# Designing a minibinder against a Rhodocyclales cytochrome c

The surface this binder covers is a largely helical patch of a cytochrome c from Rhodocyclales. It offers exposed methionine and leucine side chains among polar residues and accessible backbone groups. The binder, 85 residues long, meets it mainly with β-strands.

Target sequence: MRKIAIVIGMLAFASLAQGADAGSPQTNYMLHCSGCHGVDGSGSPGAGIPTMVNTLGHFLRVSGGRDFLVQVPGTSQSALPNGAVAELLNWILGKFSPTEIPPGSSPYSEQEVARLRNQPLDDVPAFRAEIVGRLKGIGIVIE

Starting binder: DWEAVETEKVKRKLKRIYEALRERRGLMGILPVRSKKDGKYYLNMNFAYGPYTEIFESDEGPEEILREAYEEYAKDYLSEEELNQ

Folding the sequences together gives this model.
Amino acid sequence: MRKIAIVIGMLAFASLAQGADAGSPQTNYMLHCSGCHGVDGSGSPGAGIPTMVNTLGHFLRVSGGRDFLVQVPGTSQSALPNGAVAELLNWILGKFSPTEIPPGSSPYSEQEVARLRNQPLDDVPAFRAEIVGRLKGIGIVIE
Amino acid sequence: DWEAVETEKVKRKLKRIYEALRERRGLMGILPVRSKKDGKYYLNMNFAYGPYTEIFESDEGPEEILREAYEEYAKDYLSEEELNQ
């Protein structure tokens, strides 16, 4: 009886884990990000959430931009473990902004996420504006 | 893989919930999605403050998860009559 109950309970746990696809970056995007950024990454401009589409990869070109993508509260304060956050950011960049990723960029790693996640930003709009200004300084205009 | 649930009835209810909660609870985004892998409906709500992210799921349909979100977050600010207009 105890052995049968454990097997049923373990199958239920495995089924929930497999059904939720908890490690998948696409699943994590849909469950944690799409409410603000949309299924297609287009954002909510009327709510002050700019599009990621054909835009986000540019952040990797300037000082602070790569760090910013980890440090924003939607990323840094999520319930996702660091490895899942790294995979999620890599997926987001490849999905919504592949042509803007600088050649030779490294994927995010779990260790990089762990380091940056502990340094959340105090004034996200101000820091983003600095990044936008740096991009403008190299000829890239984004919202 | 995934698709947004965007029938007119769902969109109207989402708009009413969003407008009720945007200023009062800091709701930034609310979107029902369907997973083609398991056929389930999920609603994620993203807030500017705690709880940051809330996720509801249902096997039955997007109306079920909208009702759950309404009951949990919006009923003090939005009547059922207003929601269903």

All structures and outcomes here are computational predictions, not measurements. Each mutant is compared with the baseline, the best design so far. Substitutions are always in the binder, and because both chains have a leucine at position 31, it matters whose L31 is meant.

## N46V

Binder N46, on the third strand, hydrogen-bonds to the backbone of target H32 and rests against target C36. With valine here, predicted binding is essentially unchanged. V46 keeps the C36 contact but loses the hydrogen bond, which therefore seems dispensable. The baseline retains asparagine.

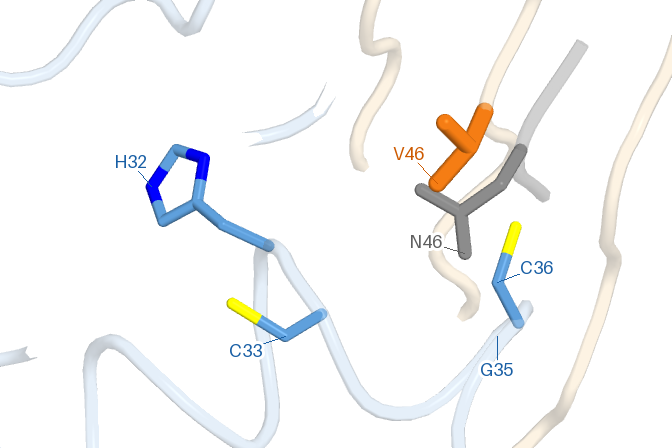
N46V near target H32, C33, G35 and C36, with the old side chain gray, the new one orange and target residues blue. The close-ups each come from a single predicted structure, whose polar contacts are dashed; only those that persist from model to model count as bonds in the text.

## Y18F

Y18, in the binder's first helix, only grazes target A47. Phenylalanine leaves computed binding about where it was and is not adopted. F18 has no lasting target contact, so the tyrosine hydroxyl probably contributes little.

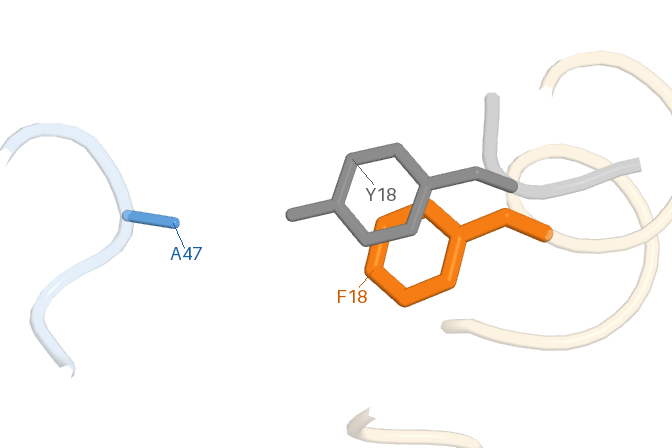
Y18F beside target A47.

## Y18K

The same tyrosine, at the fringe of the interface by target A47, now becomes lysine. This mutant comes out ahead in the prediction and becomes the baseline. K18 makes no steady contact with the target, so the contacts do not explain the gain.

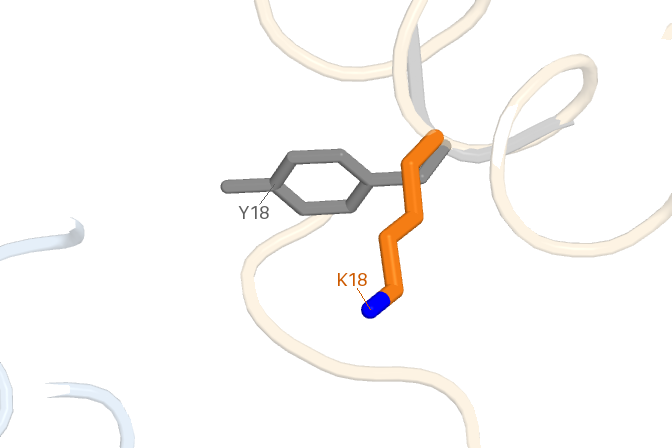
Y18K, with the old binder laid onto the new pose and no target residue close enough to draw.

## M28F/L31R

Both positions lie on the binder's second strand, where M28 now lightly touches target C36 and I49, and L31 sits against target S34. Computed binding drops sharply, and the mutant is discarded. No reliable bound arrangement emerges. The rigid ring or the long, charged arginine may fit poorly, but their effects cannot be separated.

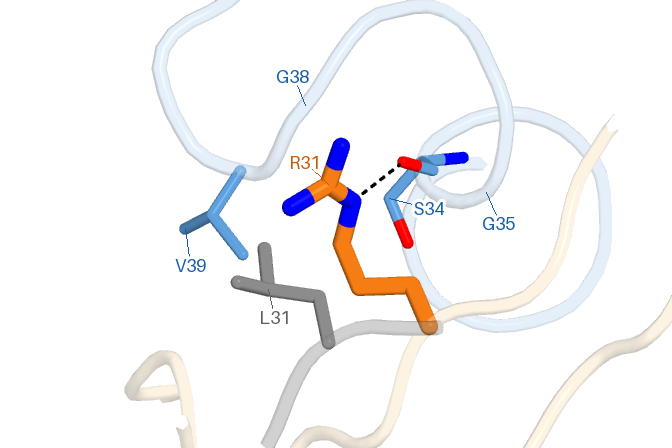
L31R among target S34, G35, G38 and V39.

## N44M

Binder N44, on the third strand, hydrogen-bonds to target S34 and the backbone of target M30 and G35, and also contacts target L31. The methionine mutant is predicted to bind far more weakly and is set aside. Its placement on the target is uncertain. Methionine cannot reproduce the amide's hydrogen bonds, which this particular baseline may depend on.

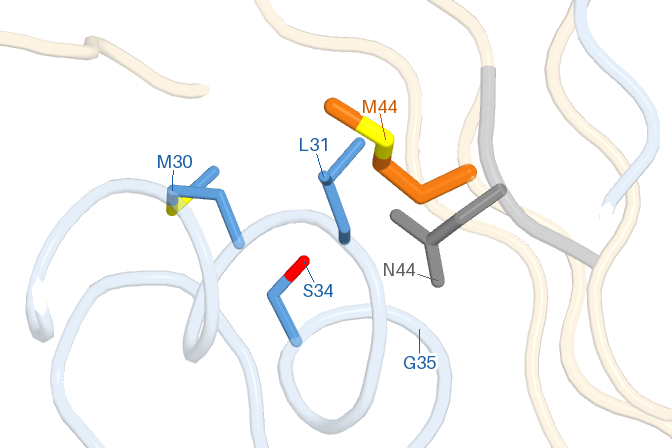
N44M with target M30, L31, S34 and G35.

## T53L

T53, on the binder's fourth strand, brushes target L31 and H32. Predicted binding hardly changes with leucine, and the baseline stands. L53 packs against target H32 and the binder shifts position, with no net benefit in this sequence.

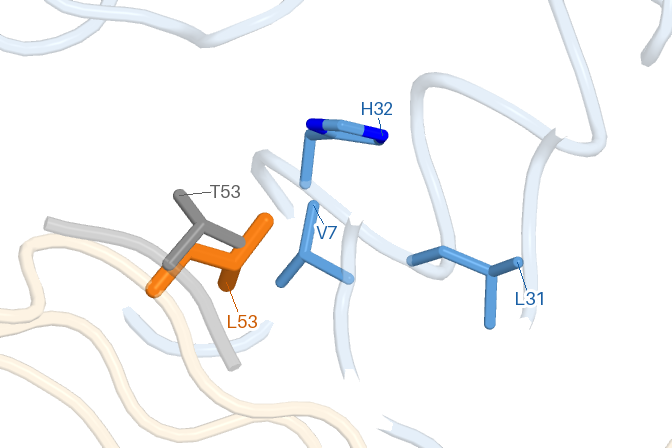
T53L near target V7, L31 and H32.

## P32I

Binder P32 lies on the second strand and has no steady target contact. With isoleucine, computed binding goes up, and the substitution is carried forward. I32 makes no lasting contact either, so any explanation is indirect. Isoleucine suits β-strands and restores the backbone NH that proline lacks, which may steady the strand carrying binder I30 and L31.

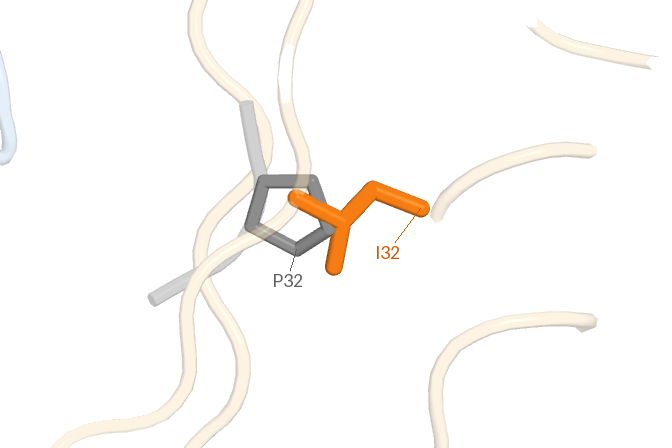
P32I, with no target residue close enough to draw.

## W2D

W2, on the binder's first strand, lies across target Q26, T27, M30 and L31. Aspartate puts the mutant far behind in the prediction, and tryptophan stays. The model finds no convincing way to seat this binder. A short, charged side chain probably cannot replace the broad ring that covers this partly hydrophobic surface.

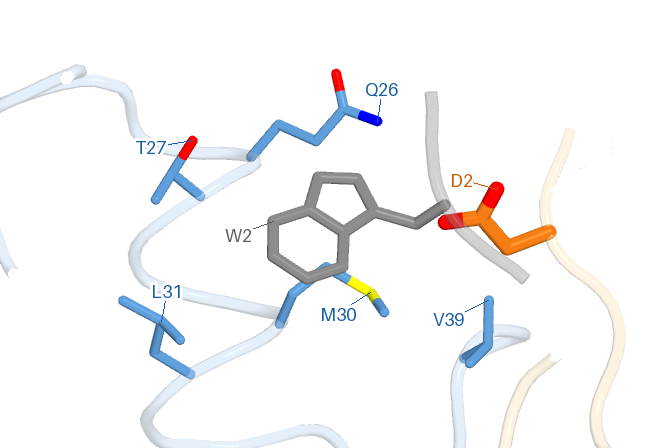
W2D facing target Q26, T27, M30, L31 and V39.

## T53L with I32 present

Binder T53 still makes only glancing contact with target L31 and H32, and leucine is tried on the baseline that now includes P32I. Predicted binding is improved, and L53 is kept. It again packs against target H32 as the binder shifts, while binder I55 loses its contact with that histidine. Since the earlier T53L mutant made the same new contact, the benefit seems to depend on I32.

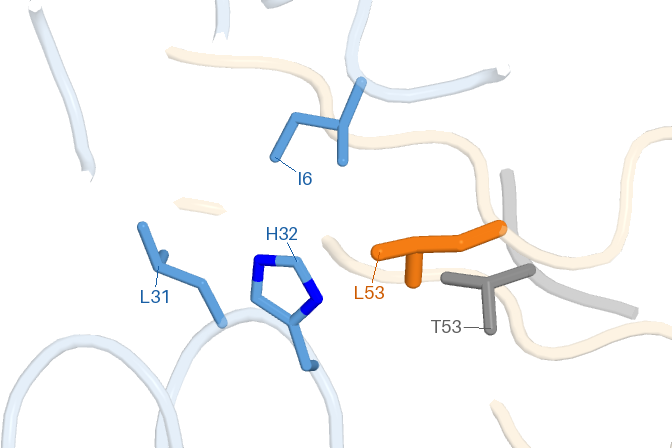
T53L near target I6, L31 and H32.

## L31G

Binder L31, which rests on target S34, becomes glycine. Computed binding goes down steeply, so leucine remains. G31 only skims target G35, and a new contact between binder A4 and target V39 does not compensate. Glycine removes the side-chain packing and may also loosen the strand.

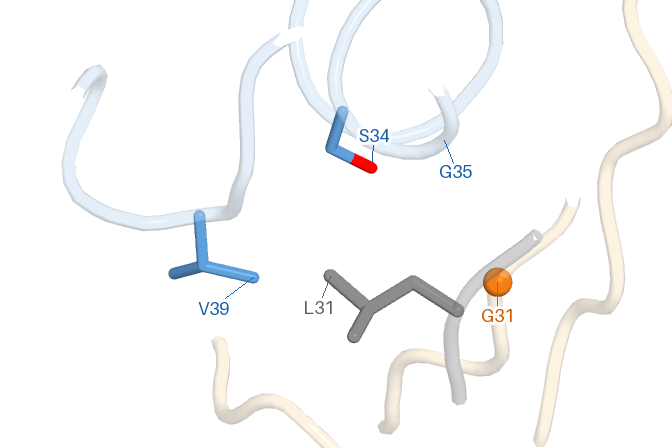
L31G with target S34, G35 and V39.

## N44M with I32 and L53 present

Binder N44 still contacts target L31 and hydrogen-bonds to target M30, S34 and G35. On this baseline, methionine leaves predicted binding roughly level and is not adopted. M44 packs against target L31 without those hydrogen bonds. P32I and T53L, acquired since the earlier N44M mutant, apparently make the interface less reliant on them.

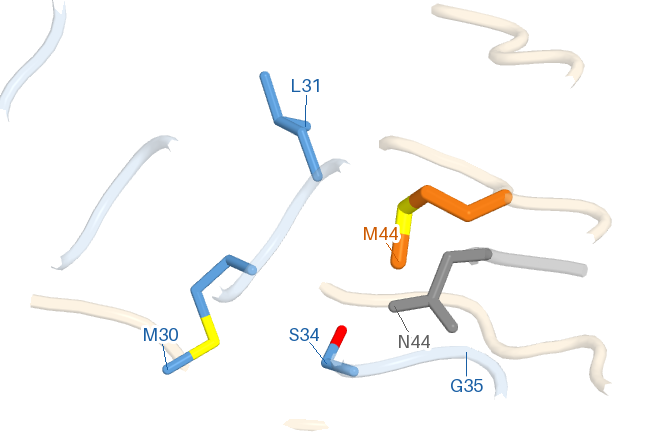
N44M beside target M30, L31, S34 and G35.

## A4S

A4, on the binder's first strand, just reaches target V39. The serine mutant is predicted to bind more weakly and is dropped. S4 keeps the same faint contact. A hydroxyl may be unwelcome beside valine, though the contacts alone do not account for the loss.

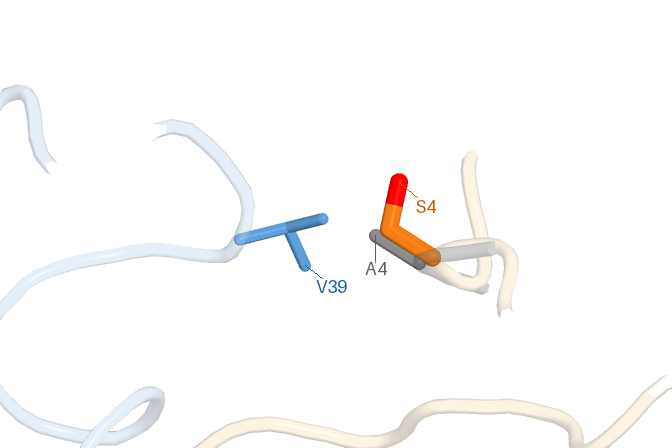
A4S near target V39, with the old binder laid onto the new pose.

## F56E

Binder F56, on the fourth strand, has no regular contact with the target. Glutamate comes out behind in the prediction, and phenylalanine stays. E56 grazes target R2 but forms no salt bridge. The ring may help support the binder's own fold.

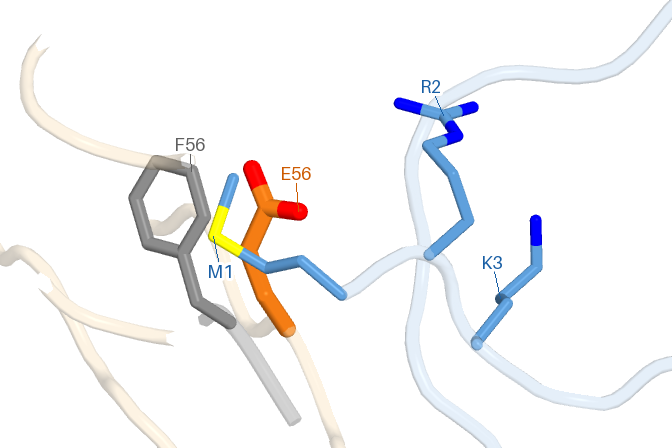
F56E near target M1, R2 and K3.

## I55F

Binder I55, also on the fourth strand, packs against target L31. With phenylalanine, predicted binding is greatly reduced, and the mutant is discarded. F55 contacts target L16 instead. The ring is probably the wrong shape for the space beside target L31, even though both side chains are hydrophobic.

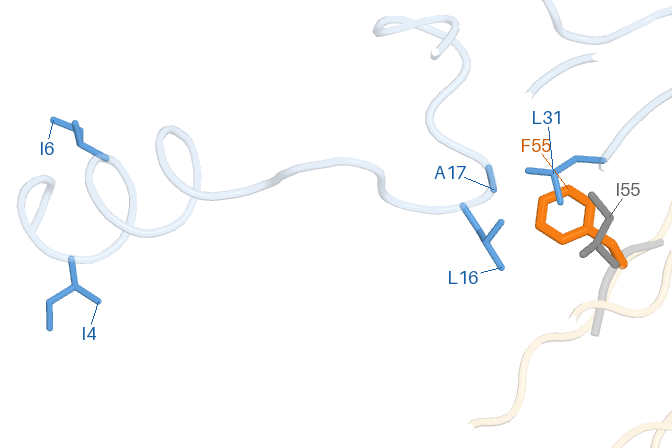
I55F among target I4, I6, L16, A17 and L31.

## D38E/N44M

Binder D38 sits in a loop without steady target contact, while N44 touches target L31 and hydrogen-bonds to target M30, S34 and G35. Computed binding goes up, and both substitutions enter the baseline. M44 again packs on target L31, and E38 makes no lasting contact. N44M alone was neutral on the same baseline, so D38E appears to matter, either by itself or together with M44. The contacts do not show how.

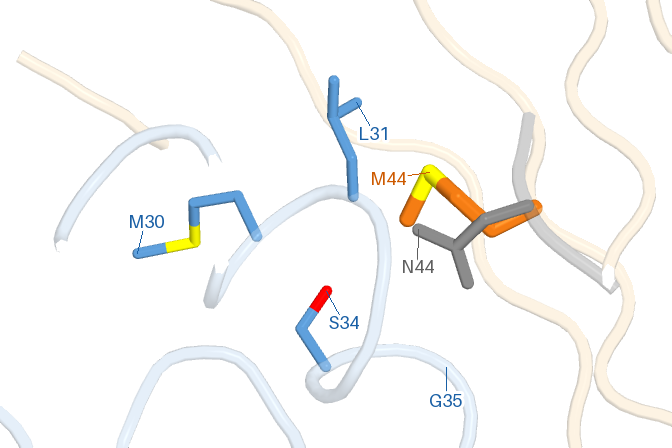
The N44M substitution of the double mutant, with target M30, L31, S34 and G35.

## E64D

E64, in the binder's second helix, has no steady target contact. Shortening it to aspartate makes little difference to predicted binding, and glutamate is retained. D64 touches target M1, but this contact at the end of the chain seems to add little.

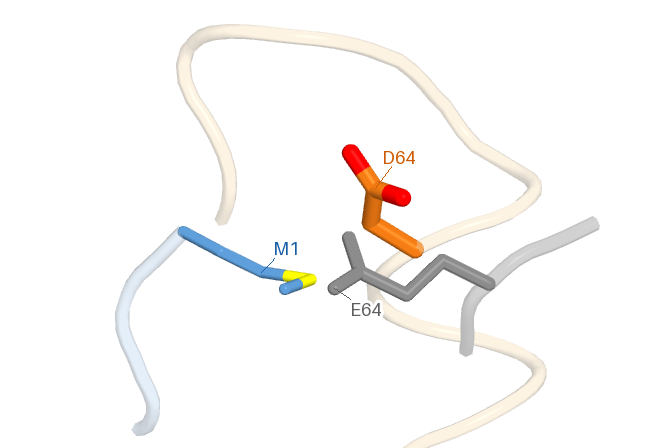
E64D beside target M1.

## I65G

Binder I65, in the same helix, also lacks a regular target contact. The glycine mutant ties with the baseline in the prediction and is not carried forward. G65 likewise makes no steady contact, consistent with a position outside the interface.

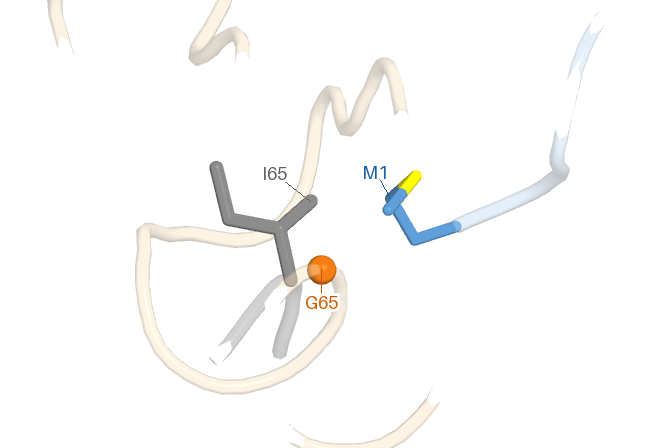
I65G near target M1.

## The resulting design

The best design combines Y18K, P32I, D38E, N44M and T53L. It is predicted to bind far more tightly than the starting binder, and its interface is modelled with confidence.

Final binder: DWEAVETEKVKRKLKRIKEALRERRGLMGILIVRSKKEGKYYLMMNFAYGPYLEIFESDEGPEEILREAYEEYAKDYLSEEELNQ

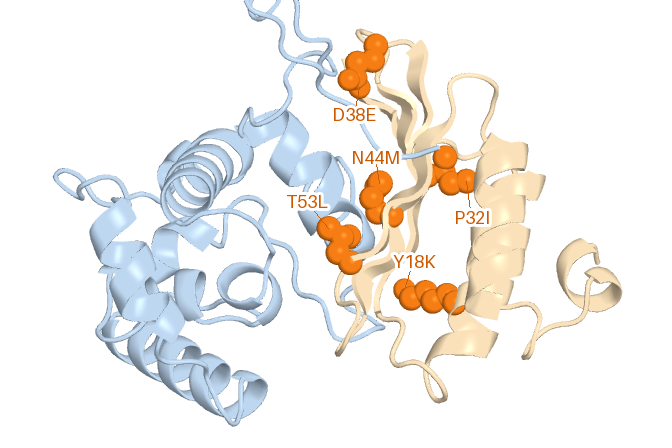
The whole final complex, with the target pale blue, the binder pale orange and side chains that differ from the start shown as orange spheres.

## What this target wants from a binder

The predictions favor well-fitted hydrophobic cover over the target's helical patch. Binder W2 spreads a large aromatic ring over target Q26, T27 and M30, and binder L31 sets an aliphatic side chain against target S34. Binder Y42, M44 and I55 gather around target L31, while L53 rests on target H32.

Polar contacts accompany this packing. Binder I30 forms a backbone-to-backbone hydrogen bond with target G35, and binder K37 forms a salt bridge with target D21. Neither is tested by substitution, nor is binder Y52 against target Q77. Binder N46 bonds to the backbone of target H32, though valine serves about as well there.

Away from direct contact, the predictions favor lysine at binder position 18, isoleucine at 32, phenylalanine at 56, and glutamate at 38 when paired with M44. They disfavor W2D, L31G, I55F and the M28F/L31R pair strongly, and A4S and F56E to a lesser degree. Context matters as well: L53 helps only once I32 is present, and replacing N44's hydrogen bonds with methionine packing is tolerated only in the designs that carry both.